# Interface replacements in a nanobody modelled against a HEPN domain-containing protein

The target was a HEPN domain-containing protein from Chloroflexota, or possibly one domain of it: MTDWKEAYREELALAEQDRRAGKEGRARVRARRAAGHIVGEYLRRRGLPDPGPNALDRLRFLQGMAGLPAEVYVLIAHLTMKVDVNYRLPDGVDLLADAQRLAEVLLGEG

The starting binder was a nanobody (VHH): EVQLVESGGGVVQPGGSLRLSCVASRITYDLWSMAWYRQTPGNQRDWLATIIGEGFTRYADSVKGRFTVSRDNAKNTVYLQMNSLRPEDTALYYCRDQIRGYWGQGTLVTVSS

The two are predicted to dock like this:
Amino acid sequence: MTDWKEAYREELALAEQDRRAGKEGRARVRARRAAGHIVGEYLRRRGLPDPGPNALDRLRFLQGMAGLPAEVYVLIAHLTMKVDVNYRLPDGVDLLADAQRLAEVLLGEG
Amino acid sequence: EVQLVESGGGVVQPGGSLRLSCVASRITYDLWSMAWYRQTPGNQRDWLATIIGEGFTRYADSVKGRFTVSRDNAKNTVYLQMNSLRPEDTALYYCRDQIRGYWGQGTLVTVSS
């Protein structure tokens, strides 16, 4: 087992806890961190440069690559989307679910 | 710029079914995050369902098991299949491009006993 999977699962568990407590902004930060671990492992497996441990830097690096499945670019667009003036994303954009789906598509994880 | 047009609304009895369509007329790239919403008078639009990429879908609890979102790439169309309709499903139904923020004009669904 790699450290990425433990860290990914921990971030999602904390995100779920924050969501249940009504702290959706914190849950989004956790979901992006989970996605960062997924991208970091993807880059490691491919022998590609890793821009560092910052989740948004990793997501933006991956966004600039060609040849990824179209779904991956959509998931990255969601994970990097700016909040509105009320600190919200559109209803139906669920970054916790996006991070889980990204793990499935990039790494084959459930 | 994406232009979105909904259709397929109408009047149905409780327990009936309808299929709504959302045609996207100008797609310049393959990024698809399309959602269905509905709105009753005096209320905010409620999210119902989203379809991402090749068909990954998510649903609001209120419609899980009754509504299904799908897509037809050849027609640039997203569908909302609505089964087991209830009077509380009466609303104006909209599609939305979740990434670009564009809305359709809406299609009216009336479920009346």

The site comprised a helical surface, including target V74, A77, H78, D98 and R101, and a loop spanning P90 to D94. Numbering is sequential along each chain and follows no antibody scheme. All structures and binding outcomes here were predicted; none was measured.

Initially, binder L31 in CDR1 rested on target Y73, and S33 hydrogen-bonded to target H78. In CDR2, I52 covered target V74 and H78, F56 met target R101, and R58 formed a salt bridge with target D98. In CDR3, R96 lay against target P90 and I99 against target A77. Binder Q98 and framework Y37 hydrogen-bonded to the target's D91 backbone, while framework W47 covered target D91 and G92. Each step modified the best design so far, called the template.

## 1. R58P/R96Y

R58P/R96Y greatly weakened predicted binding, and the template was kept. The variant had no reliable pose. Proline cannot reproduce R58's salt bridge with target D98 and may distort the backbone, although exchanging arginine for tyrosine beside target P90 could also have contributed.

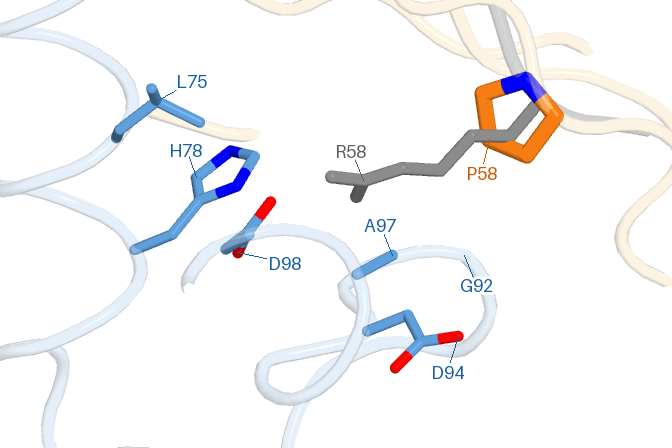
R58P laid onto the earlier pose, with the old side chain gray, the new one orange, and target residues including A97 and D98 blue. The close-ups each come from a single predicted structure, whose polar contacts are dashed; the text goes by what most predictions agree on, which may be fewer bonds.

## 2. D30R/L31F/F56Y/I99L

D30R/L31F/F56Y/I99L outperformed the template in silico and replaced it. Binder Y56 kept the contact with target R101 and also reached E71, a polar neighbourhood that plausibly suited its hydroxyl. F31 still lay on target Y73, L99 still met target A77, and position 30 remained peripheral. No replacement could be credited individually.

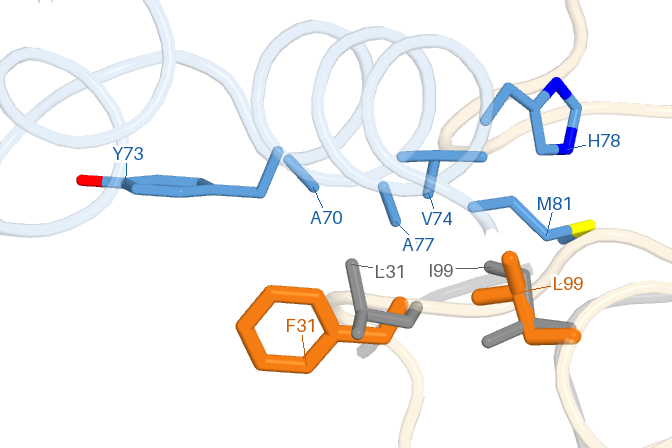
I99L and L31F, with target residues including Y73 and A77.

## 3. S33M/G53L/R96K

Predicted affinity was far lower for S33M/G53L/R96K, which was discarded without yielding a dependable complex. Methionine removed the hydroxyl available to bond with target H78, and leucine may have crowded target E71 and V74, which G53 had only grazed. Lysine also altered the side chain facing target P90.

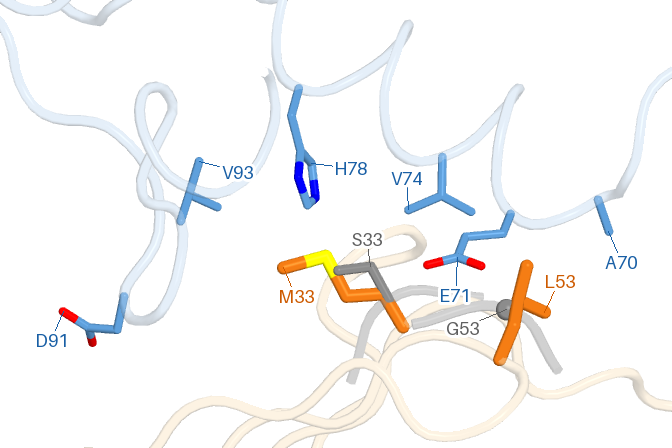
S33M and G53L, with target E71, V74 and H78.

## 4. F31Y/G53K/R96F/L99A

F31Y/G53K/R96F/L99A underperformed badly in silico and was dropped. Its placement was uncertain, so only the old contacts offered clues. Alanine probably gave up L99's packing on target A77, and lysine added bulk near target V74, while the binder residues facing target Y73 and P90 changed too.

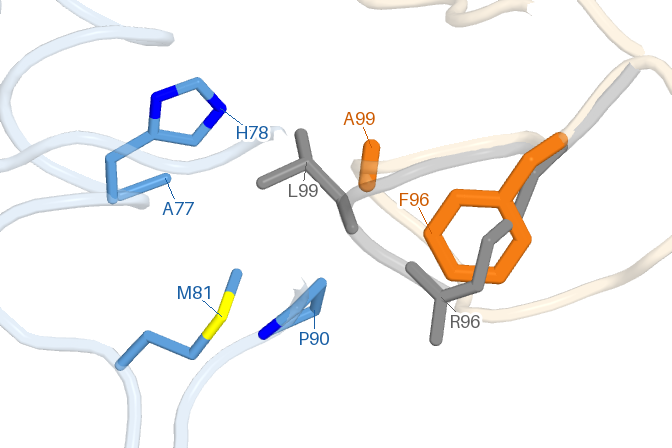
L99A and R96F laid onto the earlier pose, with target A77 and P90.

## 5. T50L/Y56I/L99S

With T50L/Y56I/L99S, predicted affinity decreased sharply, and the template stood. No convincing binding mode emerged. Binder T50 had hydrogen-bonded to the target's G92 backbone, which a leucine side chain cannot do. Losing the ring against target E71 and R101, and the hydrophobic side chain against A77, may have compounded this.

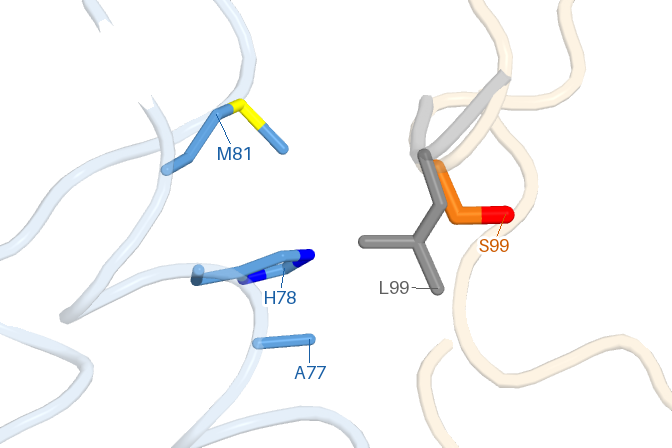
L99S superimposed on the earlier pose, with target A77, H78 and M81.

## 6. I52L/G53A/Y56L/R96K

I52L/G53A/Y56L/R96K was predicted to weaken binding severely and was rejected. The variant could not be placed reliably, despite mostly modest replacements. Leucine branches differently from isoleucine and may have fitted target V74 and H78 less well, while position 56 lost its aromatic surface against target R101.

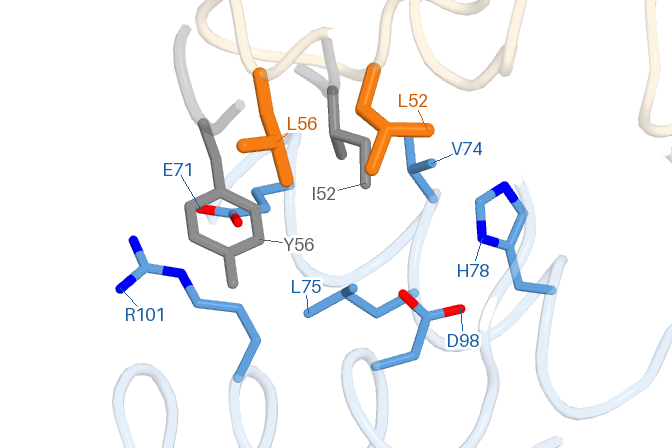
I52L and Y56L, with target V74, H78 and R101.

## 7. F31L/Y56F

F31L/Y56F, a return to two starting residues, gave much weaker predicted binding and was not retained. Binder L31 made no persistent contact where F31 had met target Y73. F56 kept target R101 but lost E71. The template thus appeared to depend on the ring at 31, the hydroxyl at 56, or both.

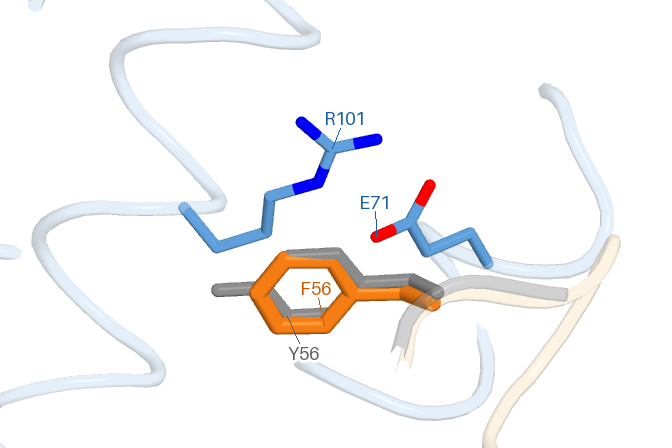
Y56F, with target E71 and R101.

## 8. W32F/Q98K/L99I

Predicted affinity fell steeply with W32F/Q98K/L99I, leaving the template unchanged. No trustworthy pose was obtained. Binder W32 had only brushed target V74, and Q98 the target loop, so the old contacts explained little. A new charge near that loop, or altered branching against target A77, may have been unfavourable.

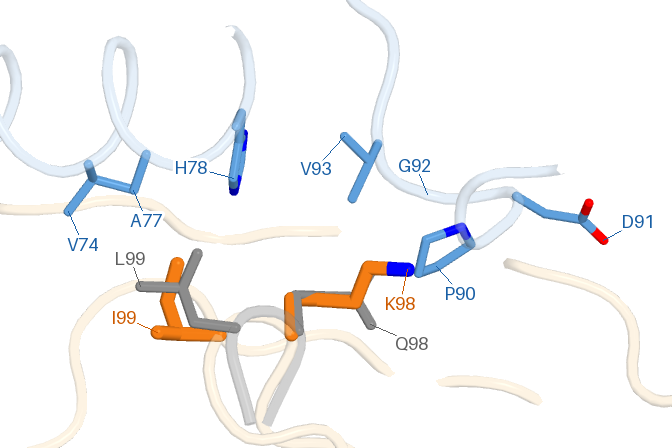
L99I and Q98K laid onto the earlier pose, with target A77 and P90 to V93.

## 9. T50S/I52Y/G53F

T50S/I52Y/G53F underperformed by a wide margin in silico and was set aside. Its binding geometry was unresolved. Serine preserved a hydroxyl for target G92, so the likelier difficulty was fitting aromatic rings where I52 and G53 had approached target V74.

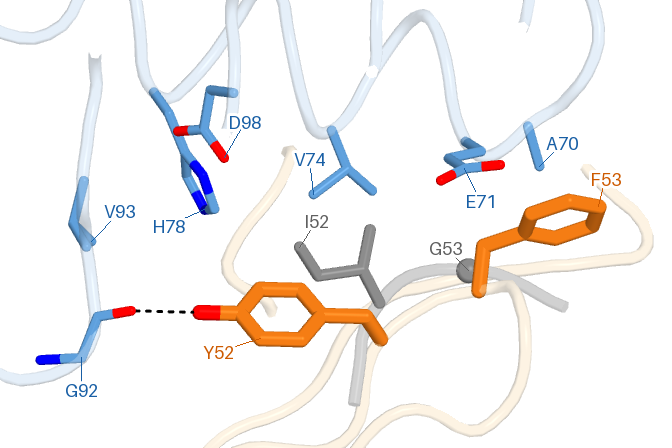
I52Y and G53F, with target E71, V74 and H78.

## 10. F31T/T50L/I52R

Predicted binding was far weaker after F31T/T50L/I52R, and the template remained. The variant found no credible pose. Arginine put a charge where isoleucine had covered target V74 and H78, while the binder lost its ring against target Y73 and its hydroxyl near G92. Any of these could have mattered.

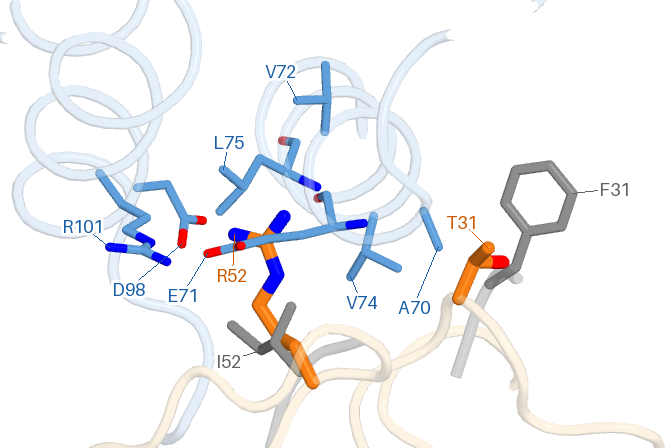
I52R and F31T overlaid on the earlier pose, with target A70, E71 and V74.

## 11. T28N/W32T/E54D

Predicted affinity increased with T28N/W32T/E54D, which became the template. Binder position 28 still lacked a lasting contact, T32 skimmed target V74 as tryptophan had, and D54 lost a marginal contact with target A70. Elsewhere, L99 gained packing against target M81. The loops may have settled differently, since the replaced residues' own contacts did not explain the gain.

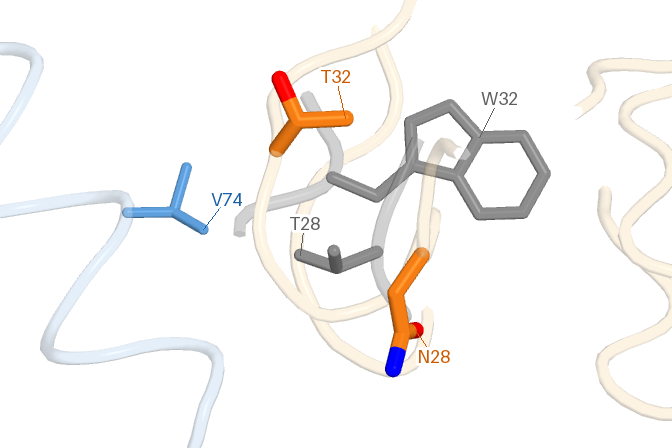
W32T and T28N, with target V74.

## 12. R30Y/S33T/R96Y/Q98K

R30Y/S33T/R96Y/Q98K had much lower predicted affinity than the new template and was discarded. Its interface could not be modelled with confidence. Lysine may have disrupted Q98's hydrogen bond to the target's D91 backbone, and threonine's extra methyl may have crowded target H78. R30 and R96 had made only glancing contacts.

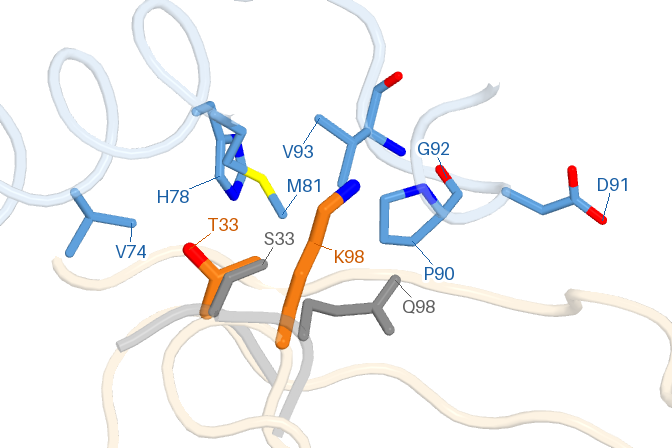
Q98K and S33T laid onto the earlier pose, with target H78 and D91.

## 13. T32D/S33H/R58Y

T32D/S33H/R58Y was predicted to weaken binding greatly and was not carried forward. With the pose uncertain, plausible causes included a bulky histidine against target H78 and the loss of R58's salt bridge to target D98. Aspartate also brought charge near the target's hydrophobic V74.

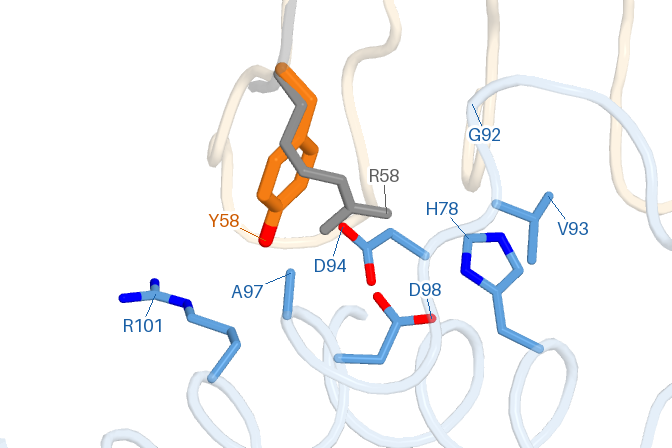
R58Y superimposed on the earlier pose, with target D94, A97 and D98.

## 14. Y56H/L99Y

Y56H/L99Y underperformed heavily in silico, so the template was retained. No reliable complex formed in the model. Binder L99 had nestled against target A77, H78 and M81, where tyrosine may have been too large. Histidine may also have lacked the reach of Y56 between target E71 and R101.

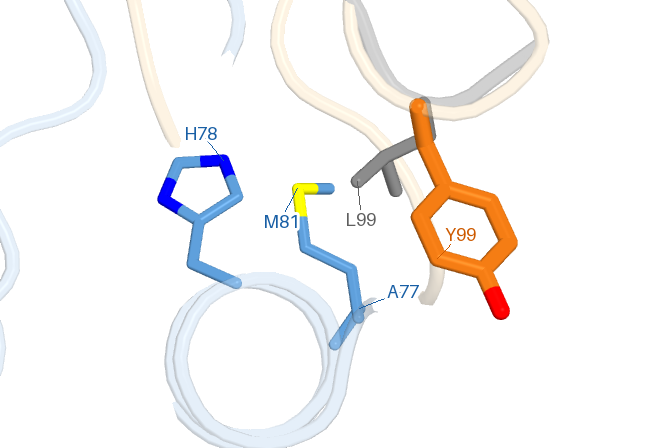
L99Y, with target A77, H78 and M81.

## 15. F31S/S33Y/Y56H/R58W

For F31S/S33Y/Y56H/R58W, predicted affinity was far lower, and the variant was dropped. Its orientation remained unclear. The replacements affected binder residues that had packed against target A70, E71 and R101, hydrogen-bonded to H78 and paired with D98, so several interactions were probably disturbed together.

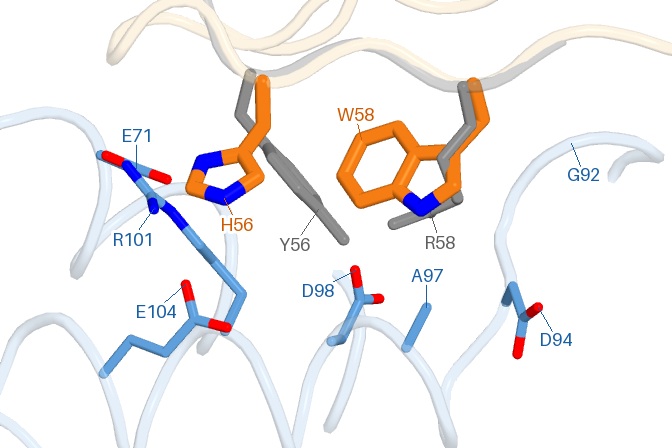
R58W and Y56H laid onto the earlier pose, with target E71, D98 and R101.

## 16. Y29I/G55T

Y29I/G55T was predicted to strengthen binding greatly and was adopted. Binder T55 hydrogen-bonded to target R101, where glycine had made no stable contact, while position 29 remained unengaged. Binder T50 regained its bond to target G92, I52 reached target E71, and Y56 met target L75. In exchange, Y37 lost its bond to target D91, and R58 left target A97 and D98. The new hydroxyl may have promoted this rearrangement, but its effect was not separated from that of Y29I.

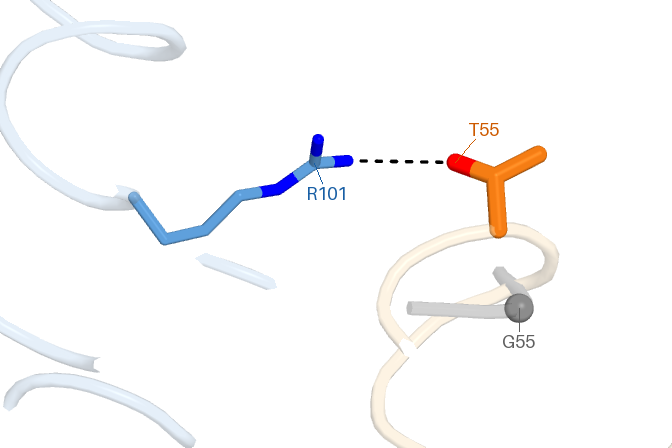
G55T, with target R101.

## The final design and what the target favours

Step 16 gave the best design, with far stronger predicted binding than the start. It carried T28N/Y29I/D30R/L31F/W32T/E54D/G55T/F56Y/I99L.

Its sequence was: EVQLVESGGGVVQPGGSLRLSCVASRINIRFTSMAWYRQTPGNQRDWLATIIGDTYTRYADSVKGRFTVSRDNAKNTVYLQMNSLRPEDTALYYCRDQLRGYWGQGTLVTVSS

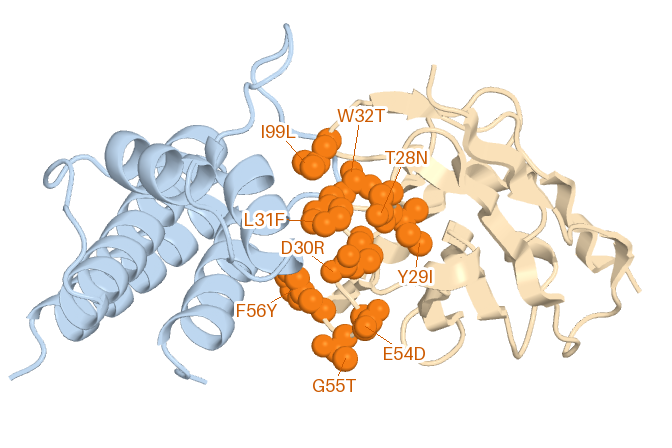
The final complex, with the target pale blue, the binder pale orange, and side chains differing from the start as orange spheres.

The predictions favoured an interface centred on CDR2. Binder I52 supplied aliphatic packing against target E71, V74 and H78, while threonines at 50 and 55 offered hydrogen bonds to the target's G92 backbone and R101. Y56 combined aromatic packing on target L75, D98 and R101 with hydrogen bonds to D98 and the A97 and D98 backbone. R58 now paired with target D94 and bonded to the G92 backbone, suggesting that this acidic stretch suited a long, positive side chain.

Around that core, the predictions favoured phenylalanine at 31 against target A70, a small hydroxyl at 33 for target H78, and leucine at 99 against target A77. Binder W47 and R96 covered the target loop.

The predictions argued against enlarging S33 or G53, removing the charge at 58, or replacing T50, I52, Y56, R96, Q98 or L99. These replacements were tested only in combinations, so some might be tolerated alone.